# Designing a minibinder against a Methylophilaceae chemotaxis protein

Our target is a chemotaxis protein from Methylophilaceae.

Target sequence: METKNLPLTEFQCLLDDLSIHSANHLIEAEADLMQTSFLLGEAIERLTTSFMQINYAIQSQHDAFEKLMQDQAVPTNNIQKFTEFRDQINTEINAVVTGLQFQDLTSQLLARTMKRLNGLRDVLSGLSSEDEHQPTESDHDAVATLLKKVNESLSLRSSALQAGMRQQVTQKHMGSGDIELF

Starting binder sequence: LLKKALKIFKKVEKKQKLMSEIVEDKGLTPSQREYLDSVVLIVDSKMKKLLDIVEEIEDDDDDDDDDD

A model of the two together, with the target as the first chain:
Amino acid sequence: METKNLPLTEFQCLLDDLSIHSANHLIEAEADLMQTSFLLGEAIERLTTSFMQINYAIQSQHDAFEKLMQDQAVPTNNIQKFTEFRDQINTEINAVVTGLQFQDLTSQLLARTMKRLNGLRDVLSGLSSEDEHQPTESDHDAVATLLKKVNESLSLRSSALQAGMRQQVTQKHMGSGDIELF
Amino acid sequence: LLKKALKIFKKVEKKQKLMSEIVEDKGLTPSQREYLDSVVLIVDSKMKKLLDIVEEIEDDDDDDDDDD
């Protein structure tokens, strides 16, 4: 292709078509990530609730056992073993609930990825021509001017996206001092 | 996710069975045994509910876990 004779209109149409096709793929990727985030969050909530209900029921079993054994001179070894098994169950359930909260961090990363894809869609919109860009110069100078303006717009939008992603991550780490130990 | 949750569930199930064995020959009255058995049934119900939830989630996830 001759670089000095590249038609400006055909080049702008290529940029417009690239922007449209890329945006459509990004929209579908965002929808897939949103569905994934929803399904993951639902699974985490259902498992957490179910494990907590088991923990509560086992606590009630322990309380019932202790109450019945206080009225009888039951050997201390049997009471101690029963309590040790309850404590082991409680420890295992707390570990799995903590692990499910780590999956909540994965959901936060999915949400961050969705924001990045949405930001990329905005950056790619800078490939579209502005109505104020009319070719009034030779094809060589007009293409160079268009490429410079497109590059400046992409750089500005990309820098703004990157800054927004950093601020959001920093704010979340600074504000999340609520790690609960059970 | 599901494999780790099921592994922890199996550990909990084993320990619950050990707790039930400790209770077995304690000289409880029929009324005391009936009371304790009703609480154990609630534990078993909650454990069965977890297995049902795991199976529902596992059926949804298995479509994506095939390694070809």
């Amino acid at each position: 292709m001759e670089t000095k004779n590249l038609p400006l209109t055909e080049f702008q149409c290529l940029l417009d078509d690239l922007s449209i096709h890329s945006a459509n793929h990004l929209i579908e990727a965002e929808a897939d990530l949103m569905q994934t985030s929803f399904l993951l969050g639902e699974a985490i909530e259902r498992l957490t609730t179910s494990f907590m209900q088991i923990n509560y029921a086992i606590q009630s079993q322990h309380d019932a056992f202790e109450k019945l054994m206080q009225d009888q001179a039951v050997p201390t070894n049997n009471i101690q073993k029963f309590t040790e098994f309850r404590d082991q169950i409680n420890t295992e359930i707390n570990a799995v609930v903590t692990g499910l909260q780590f999956q909540d961090l994965t959901s936060q990363l999915l949400a961050r990825t969705m924001k990045r894809l949405n930001g990329l869609r905005d950056v790619l919109s800078g490939l579209s021509s502005e109505d104020e860009h009319q070719p009034t110069e030779s094809d060589h100078d007009a293409v160079a001017t268009l490429l410079k303006k497109v590059n400046e717009s992409l750089s500005l939008r990309s820098s703004a996206l990157q800054a927004g992603m950093r601020q959001q991550v920093t704010q979340k780490h600074m504000g999340s001092g609520d790690i609960e130990l059970f | 996710l599901l494999k780790k949750a099921l592994k922890i569930f199996k550990k909990v199930e084993k320990k619950q069975k050990l707790m039930s064995e400790i209770v077995e020959d304690k000289g409880l009255t029929p009324s005391q045994r009936e009371y304790l058995d009703s609480v154990v049934l609630i534990v078993d119900s909650k454990m069965k509910k977890l297995l049902d939830i795991v199976e529902e989630i596992e059926d949804d996830d298995d479509d994506d876990d095939d390694d070809d």

All the structures and binding effects we discuss are computed predictions, not measurements.

## The middle of helix 1 and the turn into helix 2

We begin in the binder's first helix, changing glutamine 16 to leucine. The glutamine makes a hydrogen bond to the target's Gln61. The mutation is predicted to weaken binding, and the variant has no reliable bound pose. Leucine's side chain cannot form that bond, which probably explains the loss. The starting design remains the current lead.

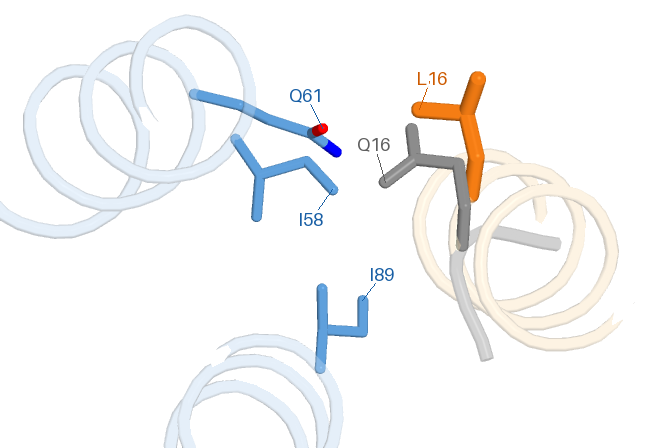
Glutamine 16 to leucine, overlaid on the earlier pose, with the old side chain gray, the new one orange, and target Ile58, Gln61 and Ile89 blue. Throughout, dashed lines are the polar contacts of just the one model drawn; the text counts only contacts that most of the models share.

Further along, we change isoleucine 22 to tyrosine. The isoleucine rests against the target's Lys81, Phe82 and Phe85. Predicted binding is about the same, so we keep isoleucine. Tyrosine retains Lys81 and hydrogen bonds to target Asn78 but leaves both phenylalanines, plausibly an even trade.

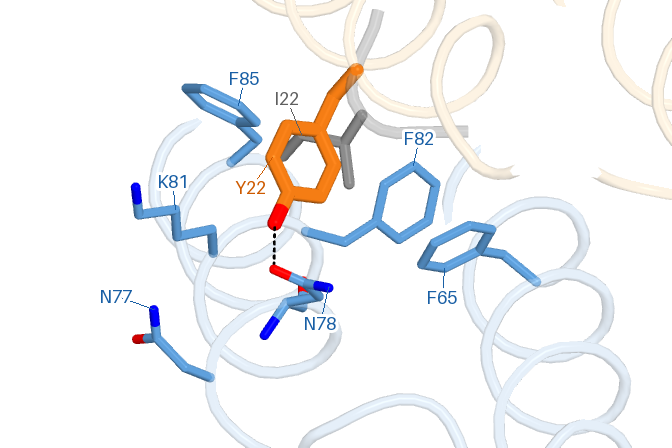
Isoleucine 22 to tyrosine, beside target Asn78, Lys81, Phe82 and Phe85.

Early in helix 2, take glutamine 32 to methionine. The glutamine touches target Leu68 and hydrogen bonds to target Gln72. This is computed to be unfavorable, and we discard it. The binder can no longer be placed with confidence, perhaps because that polar link helps position it at this stage.

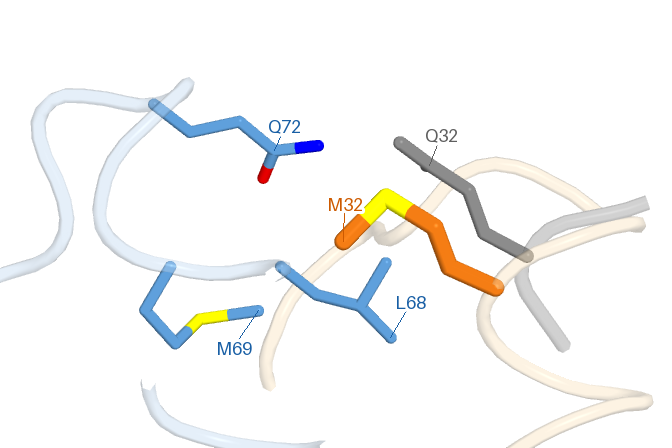
Glutamine 32 to methionine, overlaid on the earlier pose, near target Leu68, Met69 and Gln72.

Now a pair: lysine 26 to isoleucine and leucine 50 to valine. Lys26, in the connecting loop, meets target Met69, Val74 and Asn78, while Leu50, in helix 2, meets target Ser50, Phe51 and Ile54. The prediction hardly moves, and the current lead stands. Ile26 exchanges Asn78 for target Phe65, and Val50 keeps the leucine's partners. Both mutations may be tolerated, or their effects may cancel.

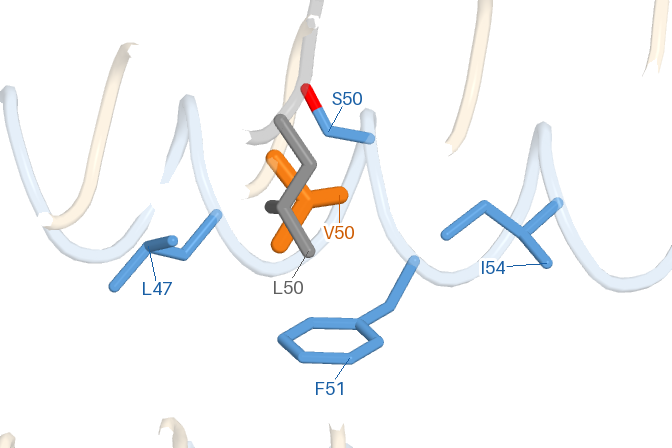
Leucine 50 to valine, with target Leu47, Ser50, Phe51 and Ile54.

## Along the two helical faces

What about isoleucine 42 to methionine? This helix 2 residue only grazes target Ala57. The result is a predicted loss, with no dependable pose, so isoleucine stays. So faint a contact does not explain the outcome.

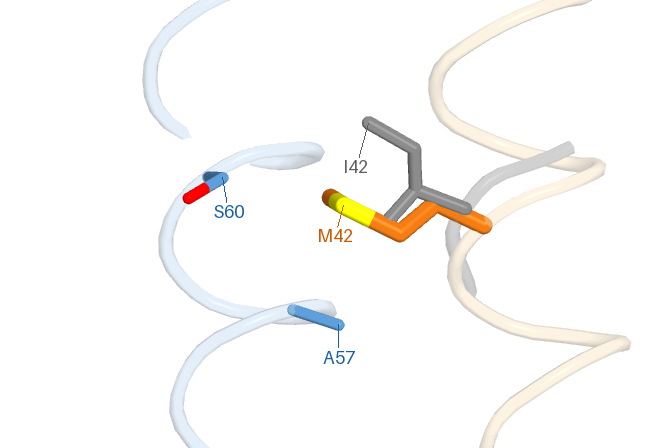
Isoleucine 42 to methionine, near target Ala57 and Ser60.

Back on helix 1, we change lysine 11 to serine. The lysine just brushes target Glu92. The mutation is computed to be neutral and is not kept. Ser11 hydrogen bonds to Glu92, and the binder's Lys15 gains a salt bridge to it. Polar contacts here may be worth little because water competes for them.

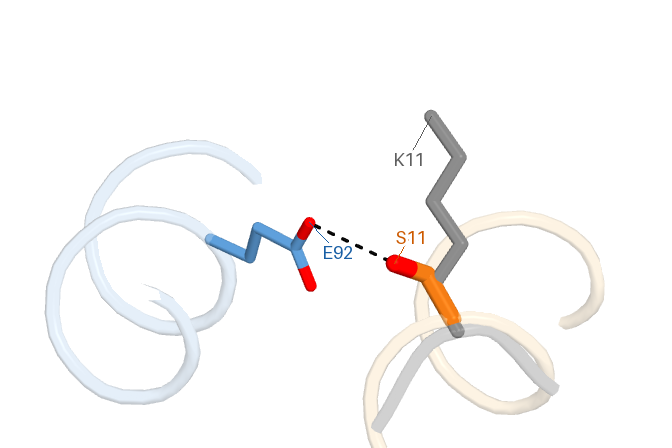
Lysine 11 to serine, facing target Glu92.

The next variant combines methionine 19 to phenylalanine with isoleucine 22 to valine. Both original residues lie against target Phe82 and Phe85, and Met19 also reaches target Ile58 and Arg86. The pair is predicted to impair binding, and we drop it. No convincing pose emerges. A rigid ring may fit poorly where methionine can bend, or valine may leave a gap; we cannot separate the two.

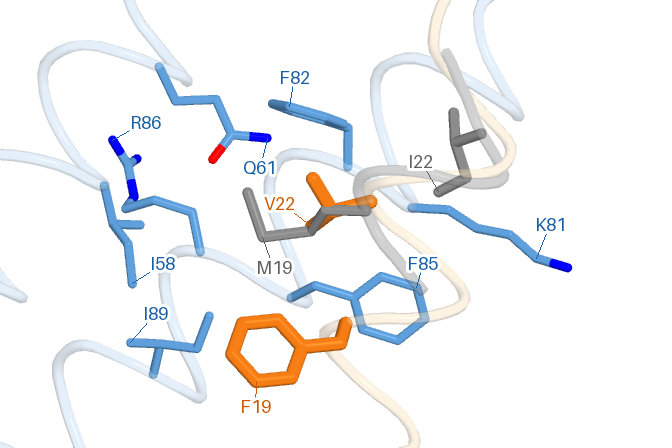
Methionine 19 to phenylalanine and isoleucine 22 to valine, overlaid on the earlier pose, near target Ile58, Phe82, Phe85 and Arg86.

## The acidic tail and the target's aromatic patch

Move to the binder's acidic tail and change aspartate 61 to phenylalanine. The aspartate has no lasting contact with the target. We get a predicted gain, and this variant becomes the current lead. Phe61 settles against target Leu39, while the binder's Phe9 picks up target Phe51. Covering more nonpolar surface is the likely benefit.

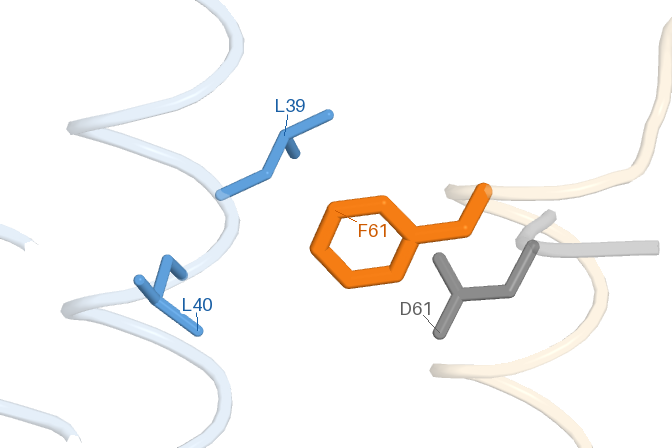
Aspartate 61 to phenylalanine, beside target Leu39 and Leu40.

From there, we try methionine 19 to isoleucine. In the current lead, the methionine touches target Phe82, Phe85 and Arg86. The modelled interface deteriorates, leaving the pose uncertain, so Met19 stays. Isoleucine is also hydrophobic, but it branches near the backbone. Together with the phenylalanine variant, this suggests that the site prefers a flexible, unbranched chain.

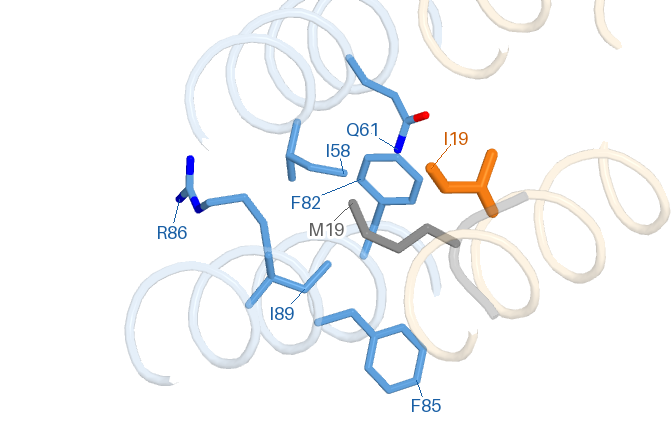
Methionine 19 to isoleucine, overlaid on the earlier pose, with target Phe82, Phe85 and Arg86.

## The far end of helix 2

Consider isoleucine 53 to glutamate, where the isoleucine leans on target Arg46. Binding is predicted to weaken, and we set the variant aside. Notice that glutamate keeps the contact and even adds a salt bridge to Arg46. That pairing may not repay the cost of stripping water from a charged group.

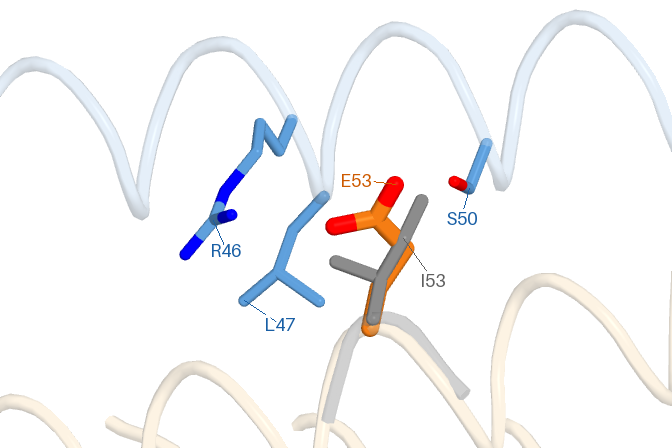
Isoleucine 53 to glutamate, with target Arg46, Leu47 and Ser50.

At the same spot against Arg46, we change isoleucine 53 to valine. Predicted binding holds steady, and the current lead is unchanged. Valine touches target Arg46 and Leu47. Taken together, these variants suggest that nonpolar character matters more here than exact size.

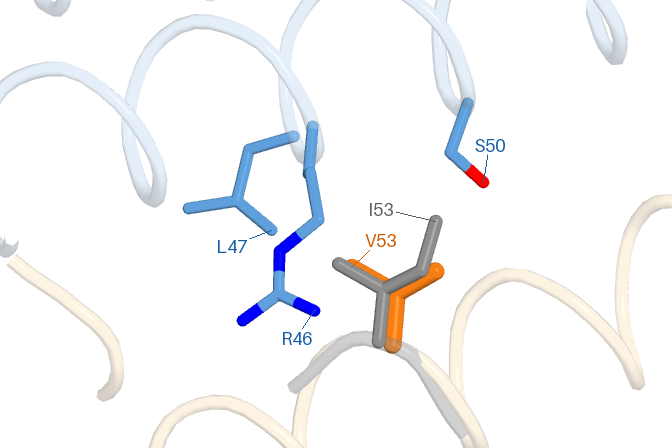
Isoleucine 53 to valine, with target Arg46, Leu47 and Ser50.

Next we pair isoleucine 22 to valine with leucine 50 to tyrosine. Ile22 currently contacts target Phe65, Lys81, Phe82 and Phe85; Leu50 contacts target Ser50, Phe51 and Ile54. The predicted loss is large, with no trustworthy pose, and neither mutation is kept. Tyrosine may be too bulky, but Val22 has now appeared in two unfavorable pairs and could share the blame.

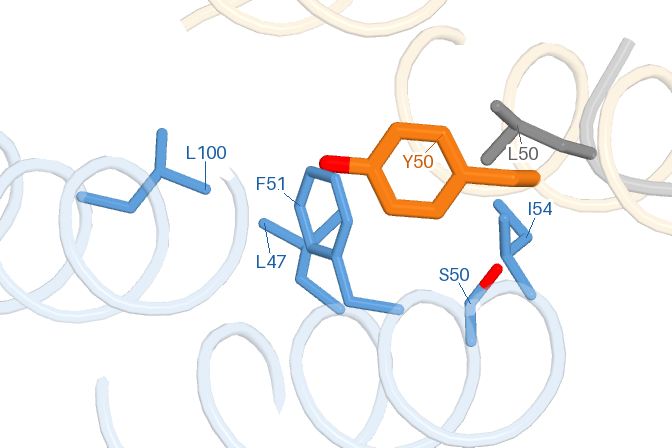
Leucine 50 to tyrosine, among target Leu47, Ser50, Phe51, Ile54 and Leu100.

## The amino terminus and the body of helix 2

At the binder's tip, we change leucine 1 to methionine. The leucine sits against target Leu47, Leu100 and Gln103. This is predicted to strengthen binding greatly, and the variant becomes the current lead. Met1 keeps Leu47 and Leu100, gives up Gln103, and reaches target Leu40 and Ile44. Its longer, pliable chain probably follows this hydrophobic surface more closely.

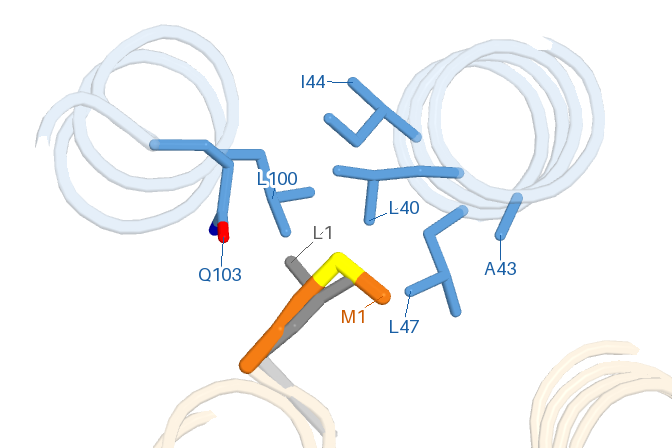
Leucine 1 to methionine, among target Leu40, Ile44, Leu47, Leu100 and Gln103.

On helix 2, we combine tyrosine 35 to arginine with methionine 47 to tyrosine. The old residues cover target Ala64 and Ile54, respectively. The modelled interface deteriorates sharply, so we keep both originals. Arg35 only skims target Ala64 and Leu68, Tyr47 scarcely meets Ile54, and helix 1 loses some contacts too. Looser packing is the likely cause, though we cannot assign it to either mutation.

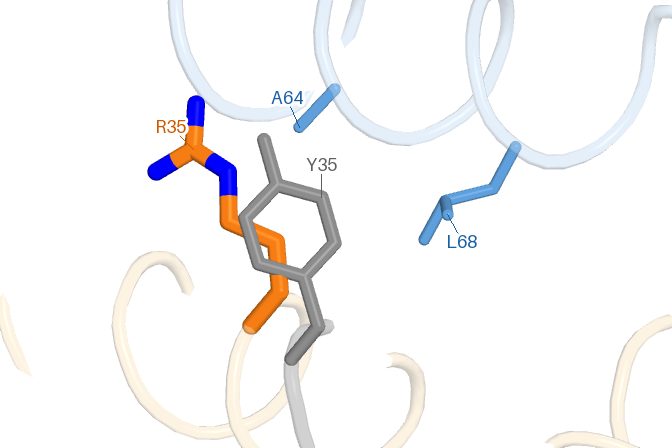
Tyrosine 35 to arginine, near target Ala64 and Leu68.

Now take methionine 47 to valine alone, again opposite target Ile54. There is no appreciable predicted change, and methionine stays. Valine preserves the Ile54 contact, which may be all this position needs, while contacts near the binder's amino terminus rearrange.

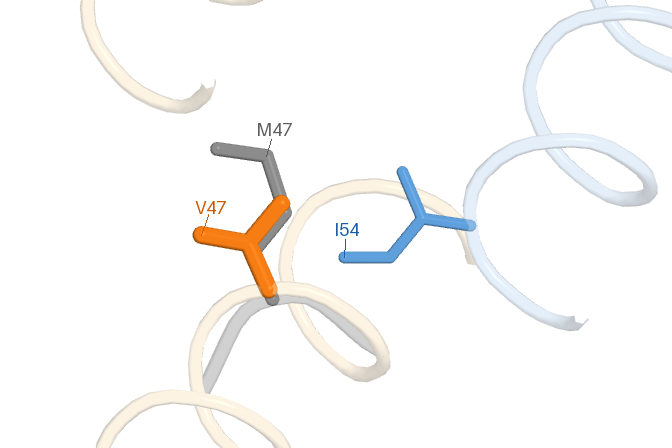
Methionine 47 to valine, against target Ile54.

## Around the target's Phe51 and Ile89

Here we change lysine 11 to leucine and leucine 50 to asparagine. In the current lead, Lys11 forms a salt bridge with target Glu92, and Leu50 lies on target Ser50, Phe51 and Ile54. The pair is predicted to improve binding, and we carry both forward. The pose shifts: Leu11 meets target Gln88 and Ile89, while Asn50 hydrogen bonds to Ser50 and still touches Phe51 and Ile54. The binder's Met1 leaves target Leu40 and gains target Phe51 and Val96. The benefit could come from either mutation or from the repositioning.

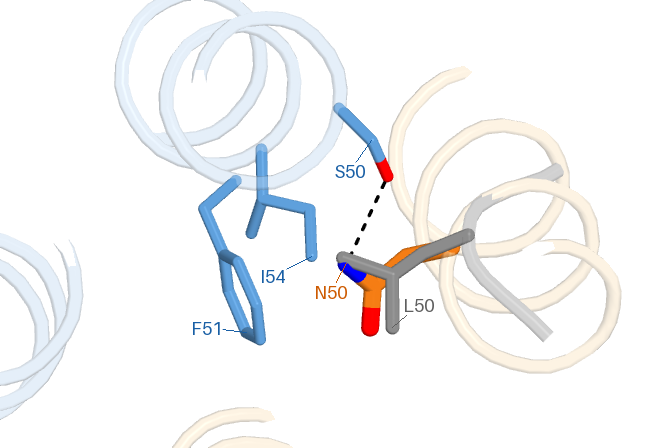
Leucine 50 to asparagine, with target Ser50, Phe51 and Ile54.

Early in helix 1, we try alanine 5 to isoleucine. The alanine touches target Phe51. The computed effect is negligible, so we retain alanine. Ile5 touches the same ring while the binder's Met1 loses it, so one contact may simply replace another.

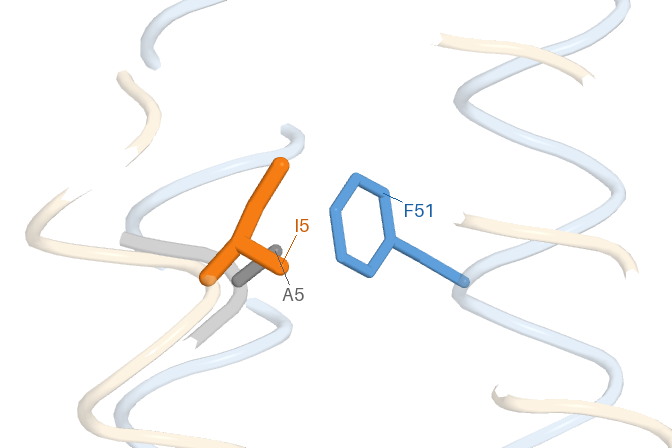
Alanine 5 to isoleucine, beside target Phe51.

## The binder's tip and connecting loop

We turn to methionine 1 to lysine, together with leucine 28 to phenylalanine. Met1 now rests on target Phe51, Val96 and Leu100, and Leu28, in the loop, on target Met69. This variant is computed to be strongly unfavorable and is not kept. Lys1 holds no stable contact, while Phe28 moves onto target Phe65, Leu68 and Gln72. Losing a hydrophobic anchor at the tip is a plausible cause, but the binder's Val23 and Lys26 also let go of Met69, so the loop mutation may contribute.

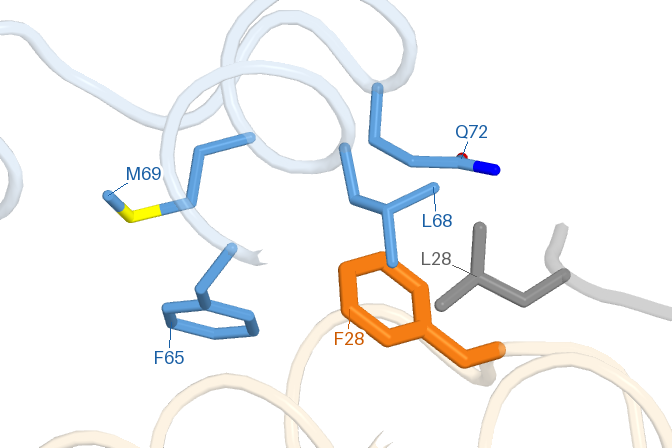
Leucine 28 to phenylalanine, among target Phe65, Leu68, Met69 and Gln72.

## The whole interface

The best design overall carries leucine 1 to methionine, lysine 11 to leucine, leucine 50 to asparagine and aspartate 61 to phenylalanine. It shows a large predicted gain over the start, and its interface is modelled with confidence.

Final binder sequence: MLKKALKIFKLVEKKQKLMSEIVEDKGLTPSQREYLDSVVLIVDSKMKKNLDIVEEIEDDFDDDDDDD

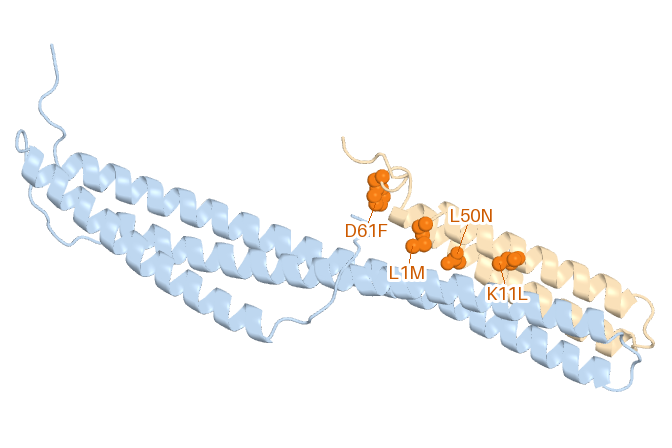
The final complex, with the target pale blue, the binder pale orange, and side chains that differ from the start as orange spheres.

So what does this target want? The predictions favor a largely hydrophobic face across both binder helices, with a few well-placed polar groups. They favor flexible methionines at position 1, against target Phe51, Val96 and Leu100, and at position 19, beside target Phe65 and Phe82. Moderately sized nonpolar residues suit binder positions 47 and 53, and Tyr35 and Ile42 are best left in place. Phenylalanine at binder position 61 is favored when introduced, although its contact with target Leu39 does not persist in the final model.

Among the binder's polar residues, the predictions favor keeping Gln16 for its hydrogen bond to target Gln61. They also support Gln32, though its hydrogen bond is absent from the final pose. Leu11 and Asn50 are favored as a pair, offering packing against target Ile89 and a hydrogen bond to target Ser50.

As for what to avoid in the binder, the predictions argue against isoleucine at 19, nonpolar replacements for those glutamines, and glutamate at 53, despite its salt bridge. With less certainty, because the mutations come in pairs, they also disfavor a charge at 1 or 35, valine at 22, and bulky aromatic rings at 19, 28, 47 or 50.